Mutations in a minibinder against a DUF2017 family protein

The target is a DUF2017 family protein from Verrucomicrobiota.

Target sequence: MTVGPTVAGGLKLVPETEHDWMLLIGIAGDSDSDLAGRLAGLMDEDSMWDEIVAPELAEEFSKQRITVVKEVMRAKEEEDEIHILKGSVDVWYGALNQARLALEDKYRFGAREDVDPKMLEDSSARAAYFRNNFYSHIQGLLLQYVMGD

Starting binder sequence: GKEEKLKIIAELIDELEIYIDKLEKALRKVDQMDDDAYTLMRILIAAKMLKKLLREMYESGEVEEEKFEALAKFSRKIIELAEEELEEIAKK

Predicted structure:
């Protein structure tokens, strides 16, 4: 996959293989639908969070995932590239956060030097680690080229 | 009254924006997800979503009491958590 800044002040993603498309589809696919509920731990498990706030956040998280997957599927069908601009960057960054948090909750990769080599002997865990690193890399580029000064 | 609640909402939005900016700068190099980065990212996600909900309430002018109290309570909690975590990381 080719990734780089654009003259419009955005980030361009150019999938080159089926694997590249699967990485992009994974942004929504790895996300956990219960992220809003799991944030209750920050709120001292206050029931007002679960009753009043979490349903609203779950809707917003779902909109992020849907927006991202719709653009990925549109680009795949049209054999097009993806452009992430200032107007959409928060949705993409949010969807990437959802995917990364879900993978960290499931696998607890941690810092690169702390990753258990034995866990990476499992092919599913190794593939998930690769996707997690990809999401982190894209977020770094978004911060640098789209969300930055 | 409603006017006072809208003022509180606007102040919370402004304060959340300050901490969102600080959190994003602290996470600028996101190539590692240690325990500190994990915690900051959860706080950042919550802050952005609470700000979005507060902004929607402010722009609509429709301030439902129970939802307002919840959004204000949790926004203040997130602001407190953000300040505490950013201070702890700055001491390292």
């Amino acid at each position: 996959m080719t990734v780089g800044p654009t003259v419009a002040g955005g980030l361009k993603l150019v999938p080159e293989t089926e694997h590249d498309w699967m990485l992009l589809i994974g942004i929504a696919g790895d996300s956990d639908s219960d992220l809003a509920g799991r944030l209750a731990g920050l709120m001292d498990e206050d029931s007002m969070w679960d009753e009043i706030v979490a349903p609203e956040l779950a809707e917003e998280f779902s909109k992020q995932r849907i927006t991202v997957v719709k653009e990925v599927m549109r680009a795949k069908e049209e054999e097009d590239e993806i452009h992430i601009l200032k107007g959409s960057v928060d949705v993409w960054y949010g969807a990437l956060n959802q995917a990364r948090l879900a993978l960290e909750d499931k696998y607890r990769f941690g810092a690169r030097e702390d990753v258990d080599p034995k866990m990476l002997e499992d092919s599913s865990a190794r593939a998930a680690y690769f996707r997690n690193n990809f999401y982190s890399h894209i977020q770094g580029l978004l911060l640098q080229y789209v969300m930055g000064d | 009254g409603k006017e006072e609640k809208l003022k509180i909402i606007a102040e919370l939005i402004d304060e959340l924006e300050i901490y969102i900016d600080k959190l994003e700068k602290a996470l600028r190099k996101v190539d590692q997800m240690d325990d500190d980065a994990y915690t900051l990212m959860r706080i950042l996600i919550a802050a952005k979503m609470l700000k979005k909900l507060l902004r929607e309430m402010y722009e609509s002018g429709e301030v439902e009491e129970e939802k307002f109290e919840a959004l204000a309570k949790f926004s203040r909690k997130i602001i407190e958590l953000a300040e505490e975590e950013l201070e702890e990381i700055a001491k390292k």

All structures and effects described here are computed predictions, and none has been checked by experiment.

1. What does Ala70Glu do in the binder's third helix, where alanine rests against target Ile52? It is predicted to strengthen binding. Glutamate keeps that contact and reaches target Met48, so its extra length may be what helps, although contacts also shift elsewhere. This variant becomes the parent sequence, which is replaced only when a mutation improves on it.

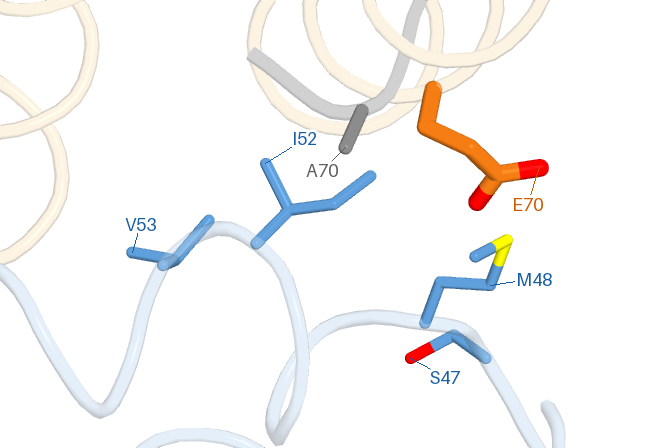
Ala70Glu beside target Met48 and Ile52, with the old side chain gray, the new one orange and target residues blue. Throughout, dashed lines are the polar contacts of just the one model drawn; a bond that most other predictions lack is treated as absent in the text.

2. Binder Arg42, in the second helix, lies against target Leu39, Leu42 and Leu101. How does Arg42Thr fare? The mutation is predicted to weaken binding greatly. Threonine only grazes two of the leucines, and binder Tyr38 loses its hydrogen bond to target Asp105. Arginine's long hydrocarbon stem probably covers a hydrophobic patch that threonine cannot span.

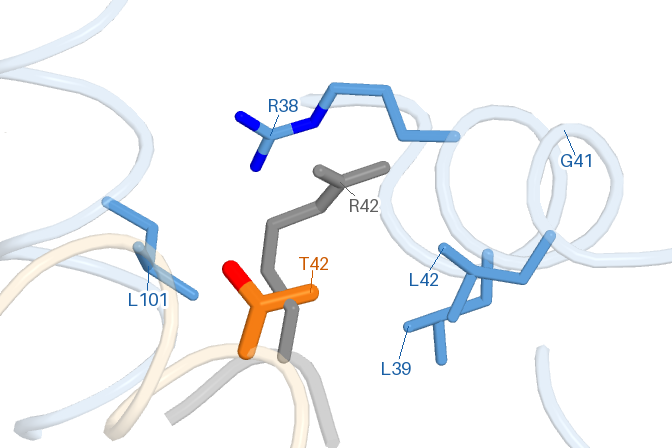
Arg42Thr with target Leu39, Leu42 and Leu101.

3. What follows from Arg28Tyr in the binder's first helix, where arginine touches target Leu143 and hydrogen-bonds to the backbone of Leu143 and Met147? Predicted binding stays about the same. Tyrosine keeps the Leu143 contact without either hydrogen bond, suggesting that those bonds add little.

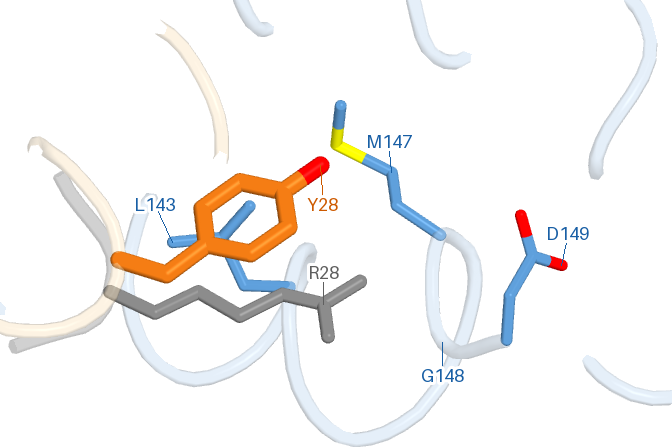
Arg28Tyr near target Leu143 and Met147.

4. Next door, binder Leu27 only brushes target Tyr93 and Leu143. Does Leu27Val make a difference? Hardly any change in binding is predicted. The shorter valine has no consistent contact with the target, but there was probably little to lose.

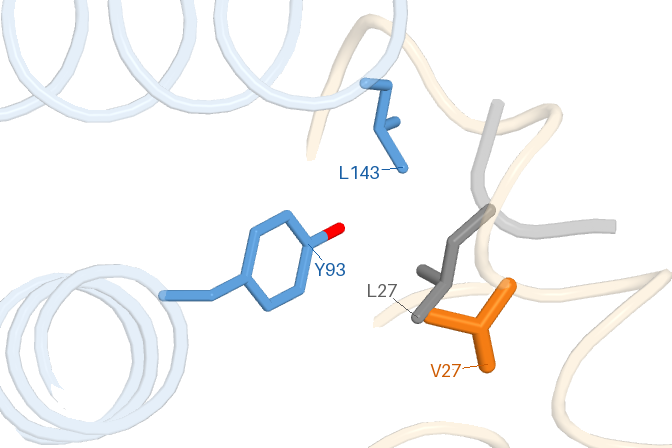
Leu27Val with target Tyr93 and Leu143.

5. What happens with Leu53Tyr, at a second-helix position that sits against target Val53 and Glu56? Binding is predicted to weaken sharply. Tyrosine hydrogen-bonds to target Glu56 but loses Val53, while binder Glu66 and Lys67 lose contact with target Met48 and Ile52, respectively. The large ring may fit poorly where leucine supplied compact hydrophobic packing.

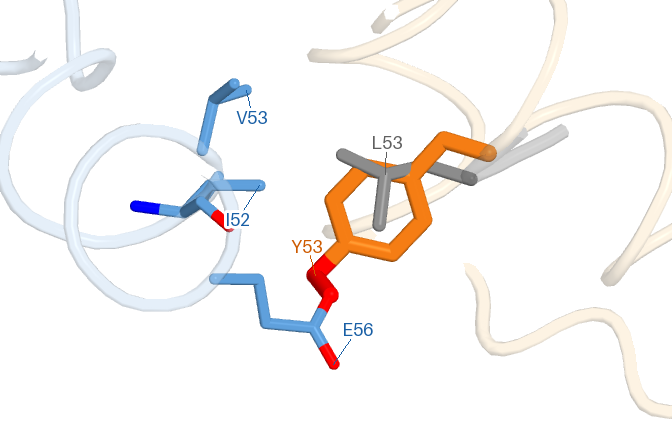
Leu53Tyr beside target Ile52, Val53 and Glu56.

6. Binder Ile45, in the second helix, meets target Leu39, Phe61 and Asn97. How does its isomer compare in Ile45Leu? The variant is level with the parent sequence in predicted binding. Leucine retains only Phe61, while binder Leu50 gains a contact with target Trp49. A hydrophobic side chain against Phe61 may be sufficient here.

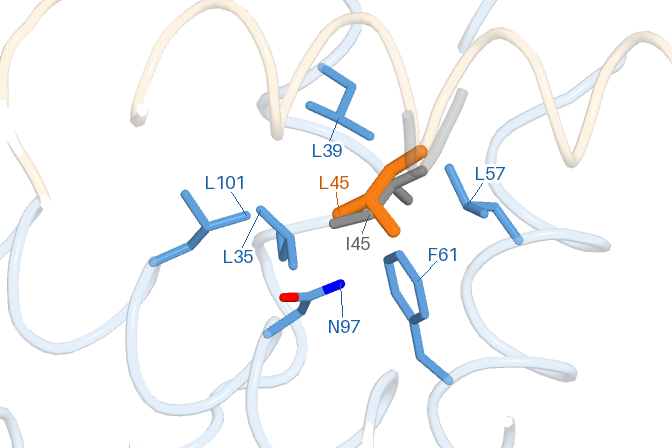
Ile45Leu among target Leu39, Phe61 and Asn97.

7. What is the effect of Phe74Met, where the binder's third helix presses a ring against target Met43, Met48, Trp49 and Val53? This mutation is predicted to strengthen binding and joins the parent sequence. Methionine keeps those partners and adds target Ser47. Binder Ala46 now touches target Trp49, and binder Lys52 forms a salt bridge with target Glu60. A flexible chain may let the helices settle better than a rigid ring does.

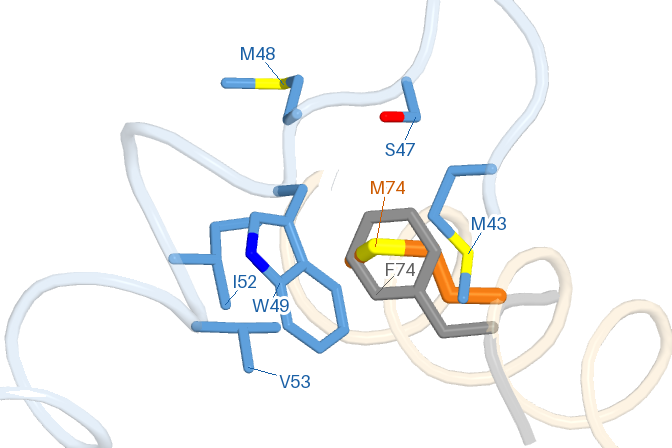
Phe74Met with target Met43, Ser47, Met48, Trp49 and Val53.

8. With binder Ala46 in the second helix now against target Trp49, what does Ala46Arg bring? It is predicted to weaken binding substantially. Arginine reaches target Leu39 and Leu42 and hydrogen-bonds to the Leu39 backbone, but binder Ile45 and Ile78 lose their contacts with those leucines. The salt bridge from binder Lys77 to target Asp44 also goes. The long, charged side chain probably crowds its neighbors out.

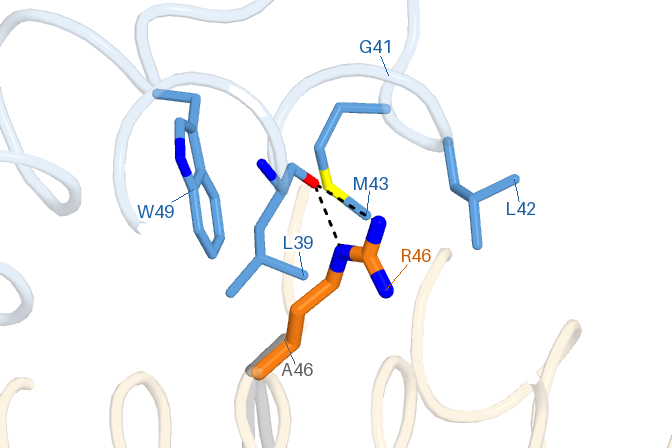
Ala46Arg beside target Leu39, Leu42 and Trp49.

9. Binder Glu70 touches target Met48 and Ile52 and, in the current parent sequence, hydrogen-bonds to the Met48 backbone. What about Glu70Trp? A large weakening of binding is predicted. Tryptophan gives up the hydrogen bond and spreads onto target Trp49 and Val53, while binder Ala46 and Leu71 lose their contacts with target Trp49 and Ile52. Its bulk seems to disrupt the existing packing.

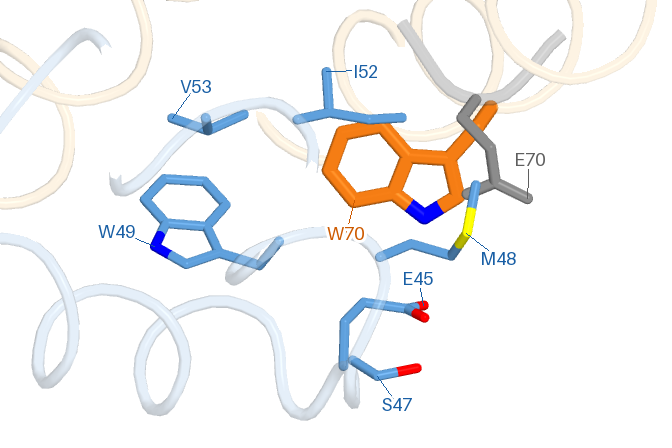
Glu70Trp among target Met48, Trp49, Ile52 and Val53.

10. How does Arg28Lys affect the binder position that touches target Leu143 and hydrogen-bonds to the backbone of target Met147? It leaves predicted binding essentially unchanged. Lysine keeps the positive charge and the Leu143 contact but drops the hydrogen bond, which again appears dispensable.

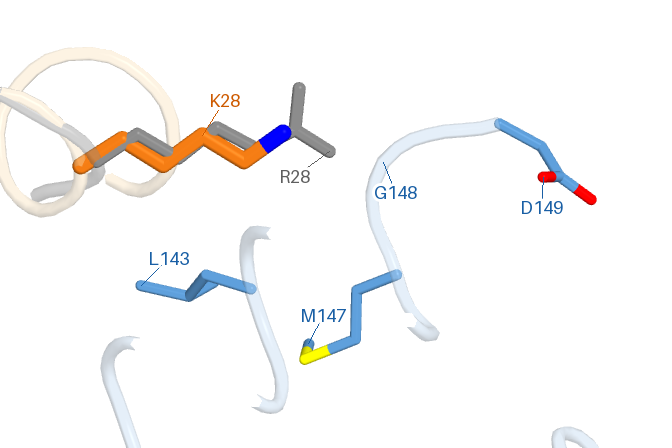
Arg28Lys near target Leu143 and Met147.

11. In the loop after the binder's first helix, Gln32 contacts target Ala111 and Arg112 and hydrogen-bonds to the Arg112 backbone. What comes of Gln32Tyr? Binding is predicted to hold steady. Tyrosine lies against target Ser136 instead, and binder Met41 picks up target Arg100, so the gains may offset the losses.

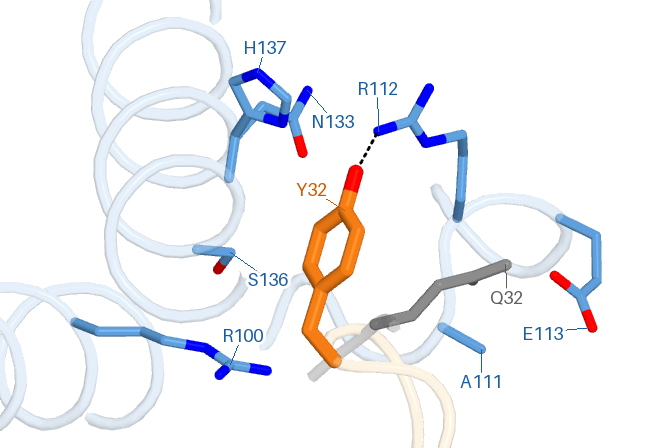
Gln32Tyr with target Ala111, Arg112 and Ser136.

12. What if Glu70Val replaces the binder glutamate that meets target Ile52 and hydrogen-bonds to the Met48 backbone? The predicted binding is much the same, and glutamate stays. Valine touches only target Met48, so neither charge nor hydrogen bond looks essential. Taken with alanine and tryptophan, this suggests a preference for a medium-sized residue that reaches Met48 without crowding.

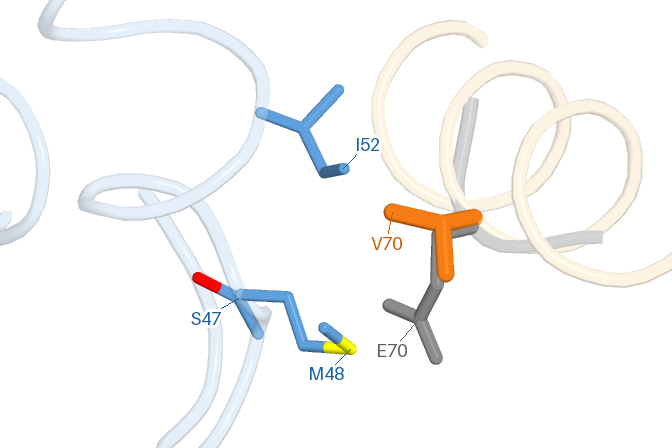
Glu70Val beside target Met48 and Ile52.

13. Binder Tyr38, in the second helix, lies along target Leu101, Glu104 and Asp105, with a hydrogen bond to Asp105. How does Tyr38Trp compare? No clear shift in binding is predicted. Tryptophan covers target Arg100, Leu101 and Glu104, while Asp105 forms a salt bridge with binder Arg42, perhaps making up for the lost hydrogen bond.

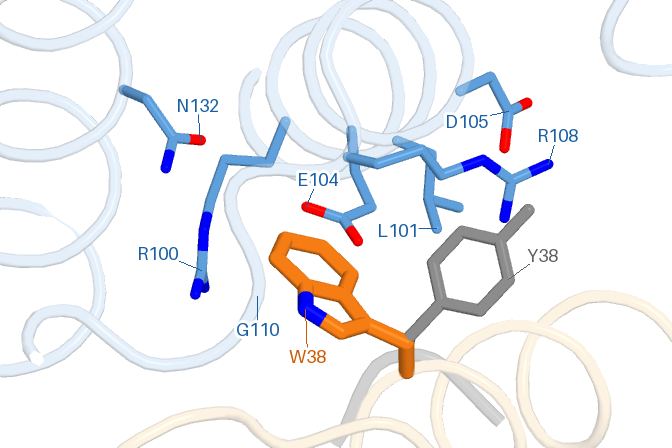
Tyr38Trp with target Arg100, Leu101, Glu104 and Asp105.

14. What does Asp34Ser do at a binder loop position that only skims target Ala111? The variant is predicted to strengthen binding and becomes the parent sequence. Serine makes equally faint contact, so its own interactions do not explain the gain. Nearby, binder Asp31 gains a salt bridge to target Arg112, and binder Gln32 leaves Arg112 to hydrogen-bond through its backbone to target Arg100. A small, neutral residue may allow the loop to rearrange.

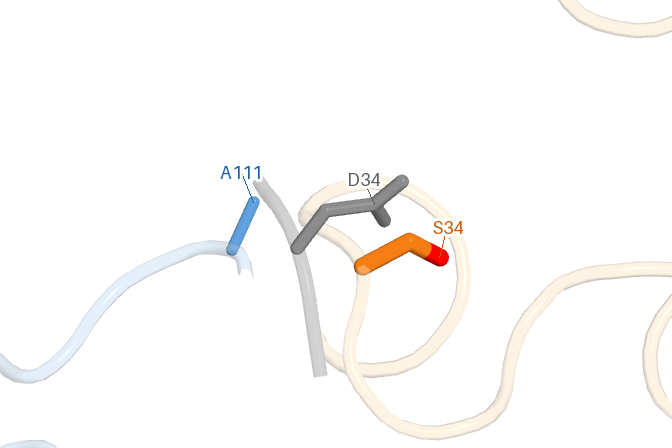
Asp34Ser near target Ala111.

15. Binder Lys67, in the third helix, leans on target Ile52. Does Lys67Ala matter? It is predicted neither to strengthen nor to weaken binding appreciably. Alanine scarcely reaches Ile52, which implies that the lysine's contact is a minor one.

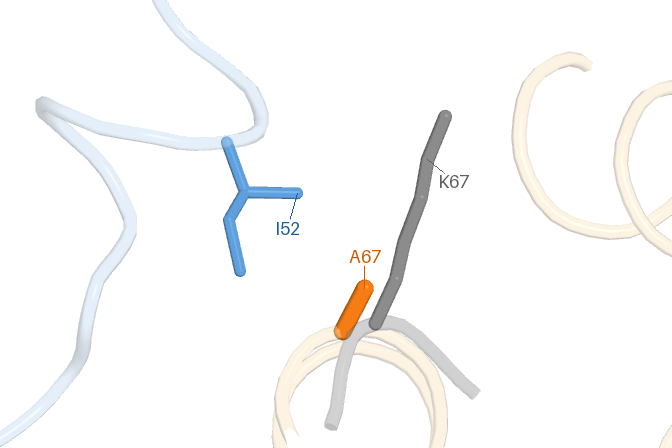
Lys67Ala beside target Ile52.

16. What results from Met41Asp in the binder's second helix, where methionine contacts target Asn97, Arg100 and Leu101? Predicted binding remains comparable. Aspartate loses target Leu101 but forms a salt bridge with Arg100 and a hydrogen bond with Tyr93. On this mixed surface, polar interactions can apparently stand in for hydrophobic packing.

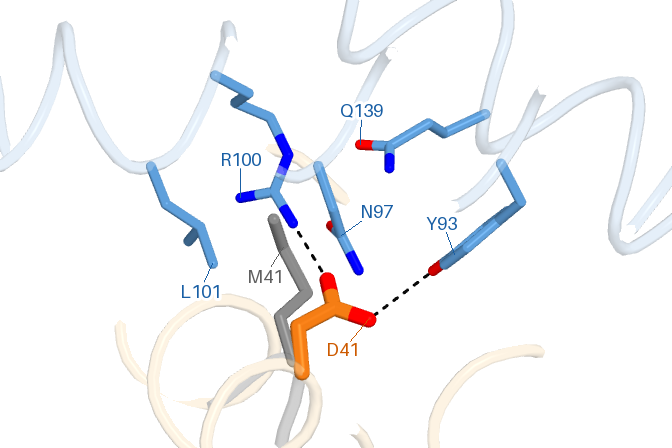
Met41Asp among target Tyr93, Asn97, Arg100 and Leu101.

17. Binder Tyr38 now touches target Glu104 and hydrogen-bonds to target Asn132. How does Tyr38His fare? Little change in binding is expected. Histidine rests against target Leu101 and Glu104 without the Asn132 bond, so a smaller ring seems to serve about as well.

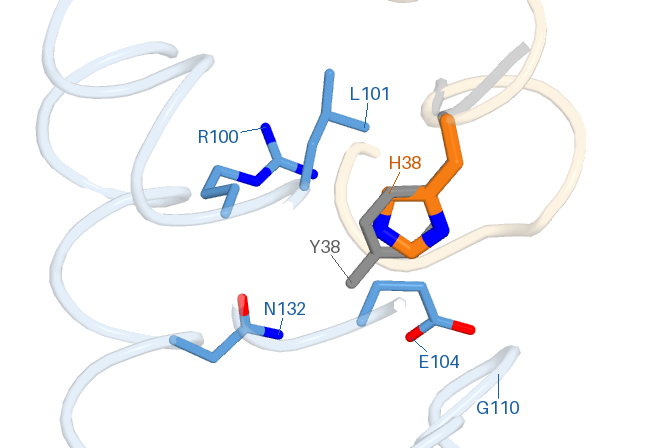
Tyr38His with target Leu101, Glu104 and Asn132.

18. What happens when Tyr38Ser removes the ring from that binder position, beside target Glu104 and Asn132? The variant roughly matches the parent sequence in predicted binding, and tyrosine stays. Serine hydrogen-bonds to target Glu104. Every residue tried here keeps some contact with Glu104, and an aromatic ring appears unnecessary.

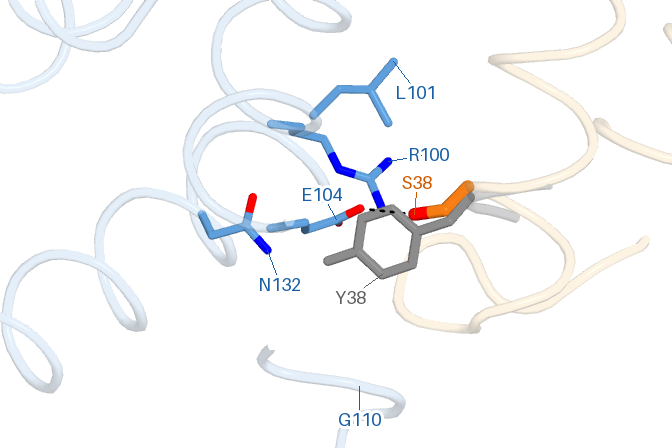
Tyr38Ser near target Glu104 and Asn132.

The best design overall carries Asp34Ser, Ala70Glu and Phe74Met, which together are predicted to strengthen binding greatly over the start.

Final binder sequence: GKEEKLKIIAELIDELEIYIDKLEKALRKVDQMSDDAYTLMRILIAAKMLKKLLREMYESGEVEEEKFEELAKMSRKIIELAEEELEEIAKK

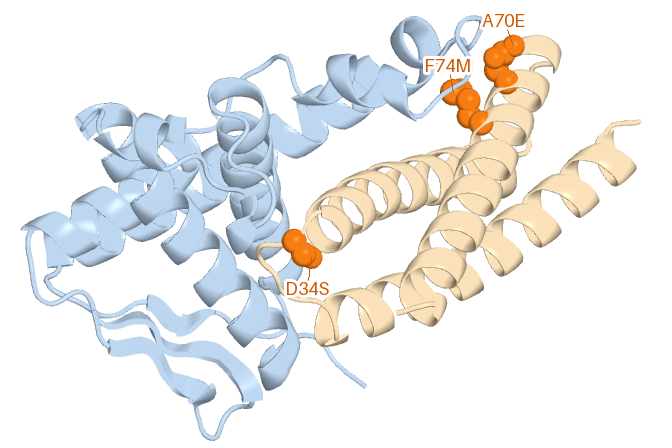
The final complex, with the target pale blue, the binder pale orange and the side chains that differ from the start as orange spheres.

What does this target want from a binder? The predictions favor close hydrophobic packing of the second and third helices against target Leu39, Leu42, Met43, Met48, Trp49 and Val53. On the binder, that means a long side chain such as arginine at 42, isoleucine or leucine at 45, a small residue at 46, leucine at 53, a medium-sized residue at 70 and flexible methionine at 74. In the loop, serine is preferred to aspartate at 34, probably for indirect reasons.

Binder positions 27, 28, 32, 38, 41 and 67 tolerate the substitutions tried. The changes to avoid, according to the predictions, are a short side chain at 42 and bulky ones at 46, 53 or 70, where a new hydrogen bond or contact can come at the cost of the surrounding packing.